# Nanobody replacements against NADH-quinone oxidoreductase subunit F

The target was NADH-quinone oxidoreductase subunit F from Bacillota, possibly just one domain of the protein, and the binder was a 120-residue nanobody.

Target sequence: MIAIEVCVGSSCFLRGAEAVIRILQELVERHGVKAEVTLRGSFCMESCTQGVTIRIGPHLHRGVFPEQVPALFAREVLSELAGGGGEGGR

Starting nanobody: EVQLAESGGGLVEPGGSLRLSCAASGRISLILSRGWGRQAPGKQRELVATILIDGTIIYVDSVKGRFTISRDNAKNTVYLQMNSLKPEDTAVYYCNALVSNENGELWLSWGQGTQVTVSS

Co-folded model of the target and the binder:
Amino acid sequence: MIAIEVCVGSSCFLRGAEAVIRILQELVERHGVKAEVTLRGSFCMESCTQGVTIRIGPHLHRGVFPEQVPALFAREVLSELAGGGGEGGR
Amino acid sequence: EVQLAESGGGLVEPGGSLRLSCAASGRISLILSRGWGRQAPGKQRELVATILIDGTIIYVDSVKGRFTISRDNAKNTVYLQMNSLKPEDTAVYYCNALVSNENGELWLSWGQGTQVTVSS
Repeated sequence: MIAIEVCVGSSCFLRGAEAVIRILQELVERHGVKAEVTLRGSFCMESCTQGVTIRIGPHLHRGVFPEQVPALFAREVLSELAGGGGEGGR
Repeated sequence: EVQLAESGGGLVEPGGSLRLSCAASGRISLILSRGWGRQAPGKQRELVATILIDGTIIYVDSVKGRFTISRDNAKNTVYLQMNSLKPEDTAVYYCNALVSNENGELWLSWGQGTQVTVSS
């Protein structure tokens, strides 16, 4: 289970948090990983002057723009889910 | 989940006004935001206006001074008053709600959309 936390404070909304959440929802549905991924909101994340702050598992990502989300999802979510199974268990 | 129903779209001349409404119903745990987006043909959906749970209101720059978002919590309804309409405001307008359940999980919901057309 991987938790994705998106900052939902007002400055992050101004910088695109709604679009980030929309794209994450679409990616979770498209890749069929709803059982492996949970999407949560947080107001206590660090404020950034650019982009949206999100946390994926233990890693904090600052300055995320909506167009970067698909690549970030593949790198931090899909790769982690695939690597966790090992070669013999795939 | 939350059900959203938009109304109030239509055809209007440049410089005219329309008032959109969005009623929410269904299971609602905690509403973090209510708002409006729009999508013109061939373009990506864009934010128009949002009211956050703390009362903060956000507008995209292109509508500031012309559009006003408001809400009536007793009716679970948000409104978008659109004044000084321009042809570039032509789009399908969608209301949305970002909700959180008791487990802290997020869900962003959208209505079916209402067409707004601004032409002479």

The site on the target combined helical residues (S10, F13, L14, E18, I21, R22, Q25), a strand (T38 to G41) and loop residues (V8, G9, F43). Numbering runs sequentially along each chain and follows no antibody scheme.

The starting nanobody met target F13 with all three of its binding loops, the CDRs, while CDR3 also reached the strand and the helix around I21. Each variant was compared with the parent, meaning the best design up to that point. All structures and effects on binding were computational predictions, and none was measured.

## S33N and L52F

Replacing S33 in CDR1 and L52 in CDR2 made the modelled interaction stronger. N33 lay against target F13, as the serine had. F52 kept the leucine's contacts with target S10 and F13 and added G9, while binder L98 newly reached target V8. A broad aromatic ring plausibly suits the exposed backbone of a glycine, although the gain could not be assigned to either replacement. This variant became the parent.

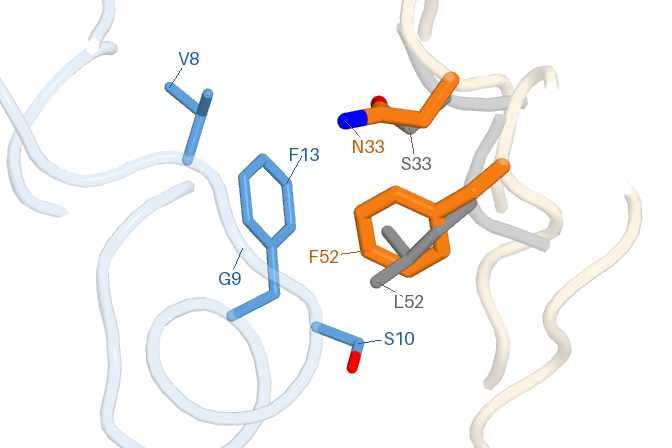
L52F and S33N near target V8, G9, S10 and F13, with old side chains in gray, new ones in orange and target residues in blue. In every panel, a dashed line is a polar contact in that particular model; some don't hold up in repeat predictions, and the text doesn't count them.

## V99T and N103D

With these two CDR3 replacements, the modelled interaction strengthened again. Position 99 had no steady target contact before or after, and D103 kept the asparagine's backbone hydrogen bond to target R40. A negative charge near that arginine might have helped, but the unchanged contacts did not explain the gain. Both replacements were carried forward.

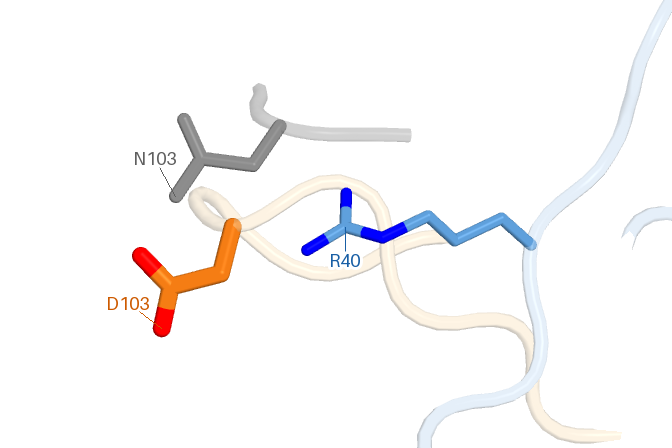
N103D beside target R40.

## F52D and G104A

Combining F52D in CDR2 with G104A in CDR3 left the modelled interaction far weaker. D52 hydrogen-bonded to target S10 and touched F43, but gave up the ring's packing on G9 and F13. A104 pressed on target R40, which the glycine had only grazed. Despite some new contacts elsewhere, binder I58 lost target F13, W107 lost Q25, and D103 lost its bond to R40. The parent was kept.

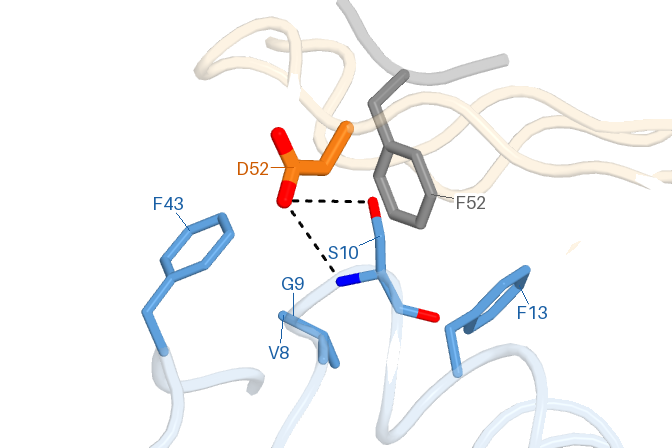
F52D with target V8, G9, S10, F13 and F43.

## F52D

On its own, F52D weakened the modelled interaction and was not kept. The aspartate again traded packing on target G9 and F13 for hydrogen bonds to S10, and binder I58 again lost F13. New polar bonds apparently could not repay the loss of nonpolar cover. The decline was smaller than with G104A present, and D103 kept its bond to target R40, suggesting that the alanine had added a cost of its own.

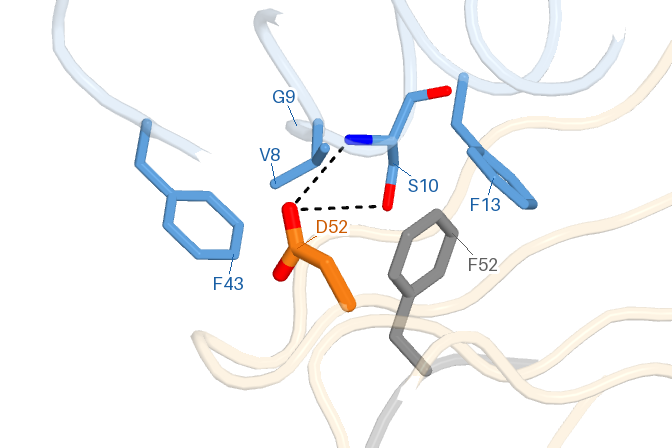
F52D among target V8, G9, S10, F13 and F43.

## Y59F and L106Q

The modelled interaction became much weaker with Y59F in CDR2 and L106Q in CDR3. The variant could not be placed confidently on the target and was dropped. In the parent, Y59 only brushed target L14, whereas L106 packed along L39, R40 and G41 and shared a backbone hydrogen bond with L39. That made the polar glutamine the likelier culprit, though the pair could not prove it.

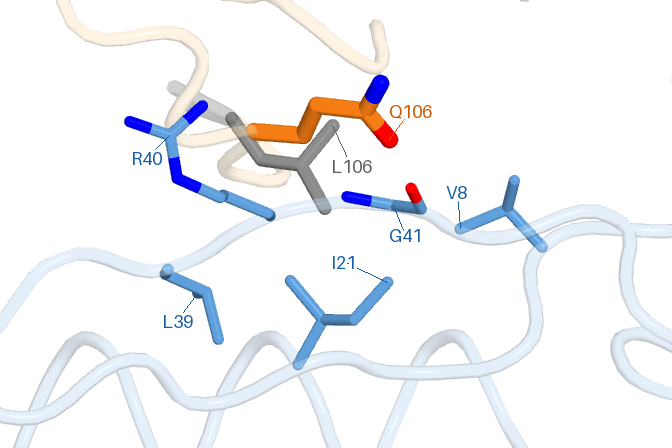
L106Q, with the variant laid onto the parent's pose, near target V8, I21, L39, R40 and G41.

## L106N

This single CDR3 replacement sharply weakened the modelled interaction, again leaving no reliable binding arrangement. Asparagine is close to leucine in size, but its amide is costly to bury without hydrogen-bond partners. The spot beside target L39 therefore seemed to need a nonpolar side chain, and the parent stood.

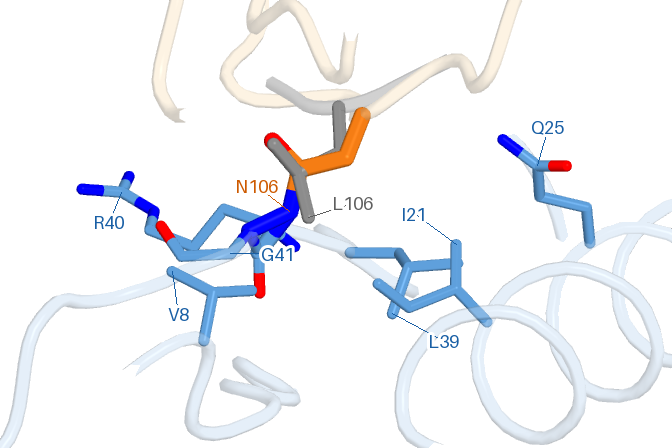
L106N with target V8, I21, Q25, L39, R40 and G41.

## Y59K

The modelled interaction was essentially unchanged by Y59K. Like the tyrosine, the lysine hardly reached target L14, and the only contact lost was between binder L108 and target E18. Tolerance of so different a side chain suggested that this CDR2 position lay at the margin of the interface. The parent retained Y59.

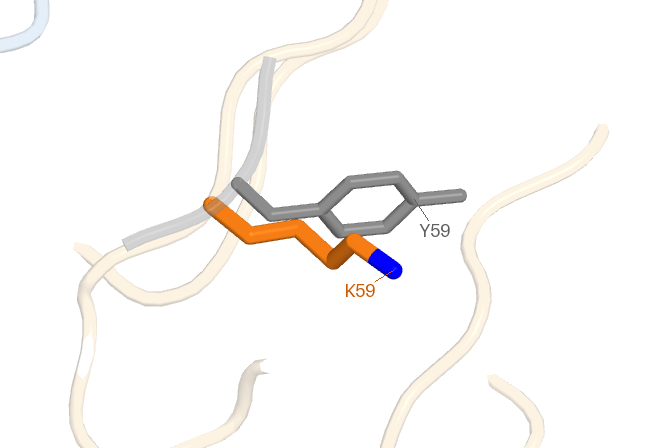
Y59K, with no target residue close enough to be drawn.

## F52G and L106V

Together, F52G and L106V gave a weaker modelled interaction. Without a side chain, position 52 lost target G9 and F13 and scarcely met S10, and binder I58 also slipped off F13. V106 preserved the backbone bond to target L39 and the packing on L39 and R40, but no longer reached G41. Both replacements removed nonpolar bulk, so either could have contributed. Neither was retained.

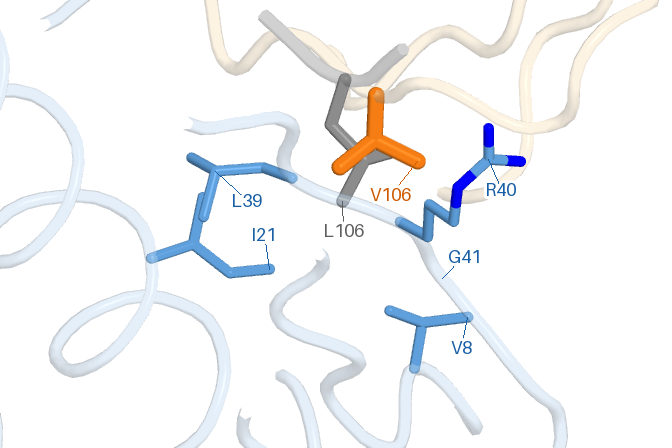
L106V near target V8, I21, L39, R40 and G41.

## D103E and L108F

These CDR3 replacements weakened the modelled interaction greatly and were discarded. E103 lost the backbone hydrogen bond to target R40 despite keeping the negative charge. L108 had rested on target E18, I21 and R22, with a backbone bond to Q25, and F108 kept all of these except R22. The rigid ring may have fitted the helix less well, but its effect could not be separated from the glutamate's.

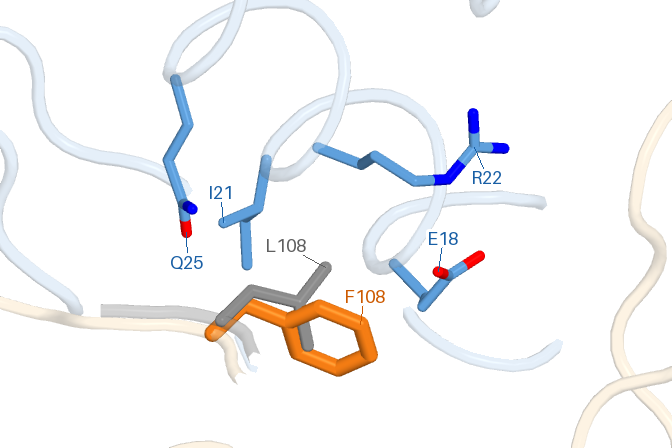
L108F against target E18, I21, R22 and Q25.

## L108E

A far weaker modelled interaction followed from L108E alone, with no dependable placement on the target. Glutamate might look like a partner for target R22, but the leucine it replaced also covered I21 and lay against E18. Burying a charge on a nonpolar side chain, close to another acid, probably outweighed any attraction. The parent kept its leucine.

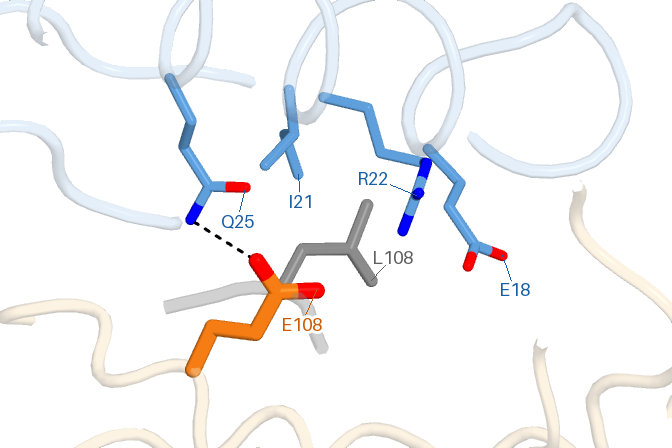
L108E with target E18, I21, R22 and Q25.

## L106I

Changing L106 to its isomer isoleucine made the modelled interaction stronger. I106 kept the backbone bond to target L39 and the packing on L39, R40 and G41, and it reached I21, which the parent's leucine had not. Isoleucine branches next to the backbone, a shape that favors strand conformations. Valine shares that branch but had reached neither I21 nor G41, so length probably mattered too. This variant became the new parent.

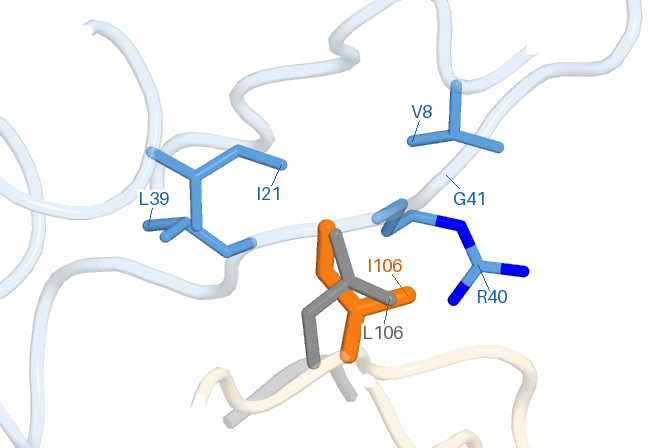
L106I among target V8, I21, L39, R40 and G41.

## F52K and I106L

Pairing F52K with I106L made the modelled interaction much weaker, and no trustworthy pose emerged. Restoring leucine undid the preceding gain, but the earlier parent had been placed on the target with that same leucine. This pointed to K52, which put a flexible, charged side chain where the ring had covered target G9, S10 and F13. The variant was set aside.

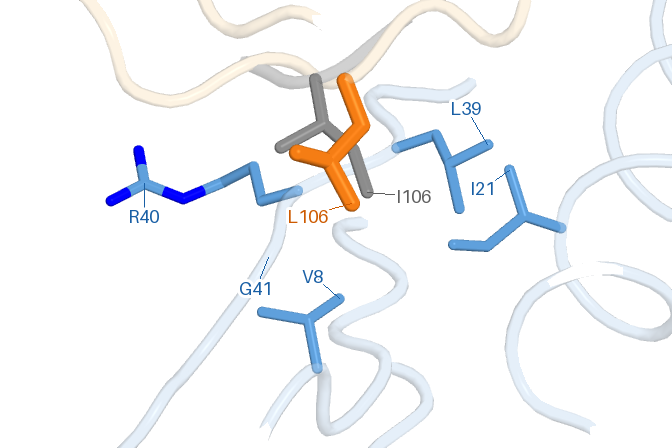
I106L near target V8, I21, L39, R40 and G41.

## Y59R and D103G

With Y59R and D103G, the modelled interaction stayed about level. R59 remained at the fringe of target L14, and G103 still hydrogen-bonded to target R40, since a backbone bond needs no side chain. Unless the two effects cancelled, the charge at 103 was dispensable, which cautioned against crediting it for the earlier gain. The parent did not change.

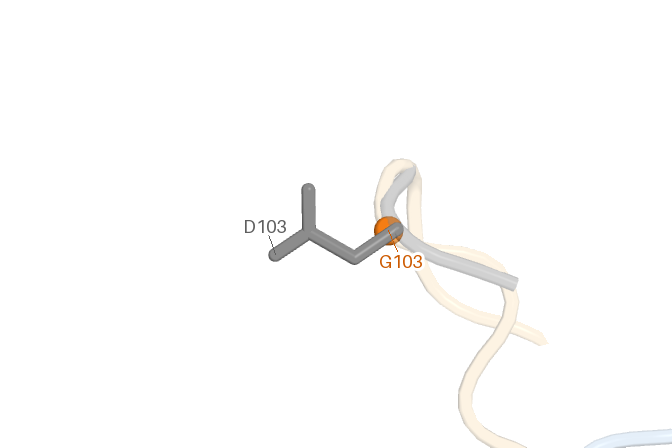
D103G, with no target residue near enough to be drawn.

## F52S and L98D

The modelled interaction weakened severely with F52S in CDR2 and L98D in CDR3, and the nanobody's position became uncertain. In the parent, both residues packed on target F13, with F52 also covering G9 and S10, and L98 covering V8 and I21. A small hydroxyl group and a carboxylate were presumably poor substitutes on this largely nonpolar surface, though their separate costs were unknown. Neither was carried forward.

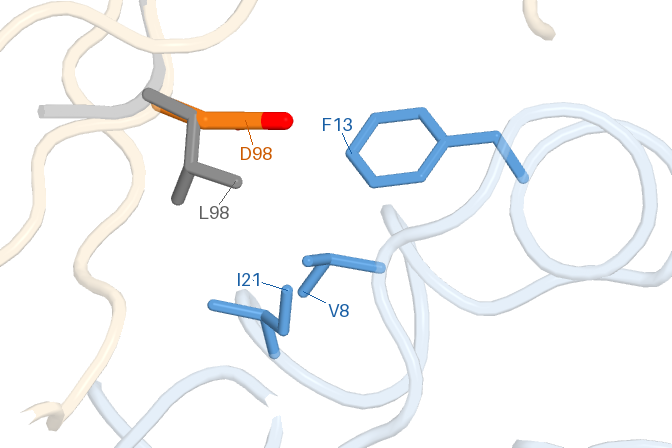
L98D, with the variant laid onto the parent's pose, near target V8, F13 and I21.

## F52H and L108W

Introducing F52H and L108W produced a far weaker modelled interaction. H52 kept the phenylalanine's contacts and added a hydrogen bond to the backbone of target V8. W108 kept the leucine's contacts and extended to target F13 and E18, bonding to the backbone of the latter. However, binder N96 lost its hydrogen bond to E18, W110 lost its packing there, and L98 lost V8. The bulky tryptophan may have displaced its neighbors, although the more polar histidine could share the blame. The parent was kept.

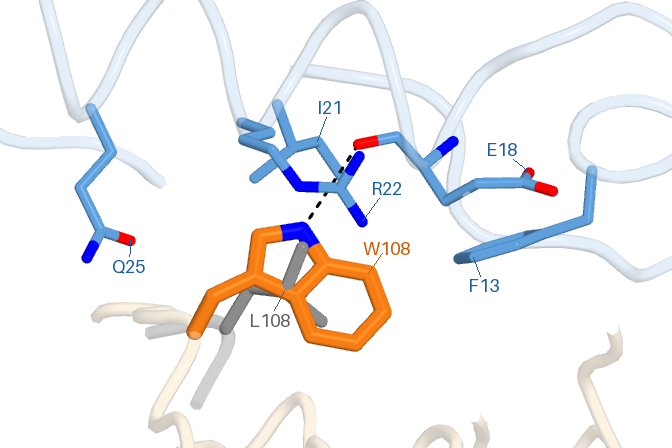
L108W against target F13, E18, I21, R22 and Q25.

## L32M and I58L

L32M in CDR1 and I58L in CDR2 weakened the modelled interaction. M32 still packed on target F43, and L58 on F13 and L14, while binder L98 lost target I21. These contacts offered little explanation, and neither replacement was tested alone. Both were left behind.

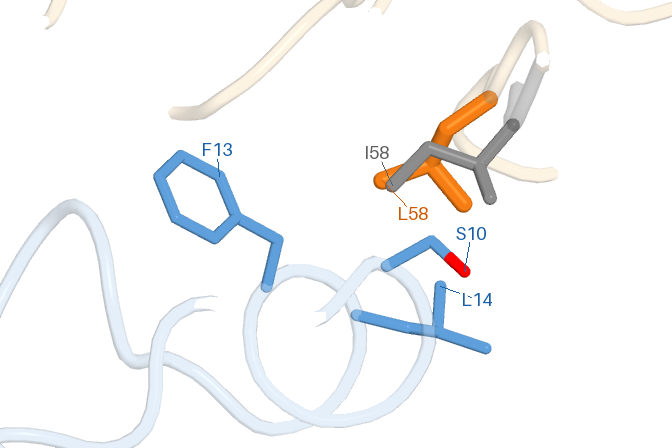
I58L beside target S10, F13 and L14.

## The final design

The best design overall was the L106I variant, which carried S33N, L52F, V99T, N103D and L106I. Its modelled interaction was far stronger than that of the starting nanobody, and its predicted interface was moderately confident.

Final nanobody: EVQLAESGGGLVEPGGSLRLSCAASGRISLILNRGWGRQAPGKQRELVATIFIDGTIIYVDSVKGRFTISRDNAKNTVYLQMNSLKPEDTAVYYCNALTSNEDGEIWLSWGQGTQVTVSS

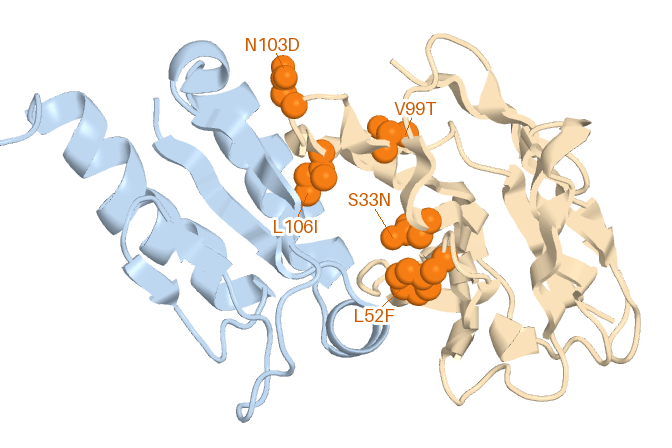
The whole final complex, with the target in pale blue, the binder in pale orange and side chains that differ from the start as orange spheres.

## What this target wants from a binder

The predictions favored nonpolar cover around target F13 and I21. Binder N33, L47, F52, I58 and L98 surrounded F13, with L98 bridging to V8 and I21, and L32 covered F43 nearby. Phenylalanine was the preferred residue at 52, where every variant with a charged, polar or absent side chain fared worse, though only aspartate was tried alone.

Along the target strand, the predictions favored isoleucine at binder 106, packed against I21 and L39 to G41, together with backbone hydrogen bonds from 106 to L39 and from 103 to R40. Along the helix, they favored leucine at 108 against I21 and R22, supported by N96 and W110 at E18 and by W107 at Q25. Position 59 appeared tolerant, and glycine seemed preferable to alanine at 104.

The clearest things to avoid were an acid at 52 or 108 and a polar amide at 106. An acid at 98 and large rings at 108 were also suspect, on evidence from paired replacements only. Extra hydrogen bonds did not improve predicted binding when existing packing was lost along the way.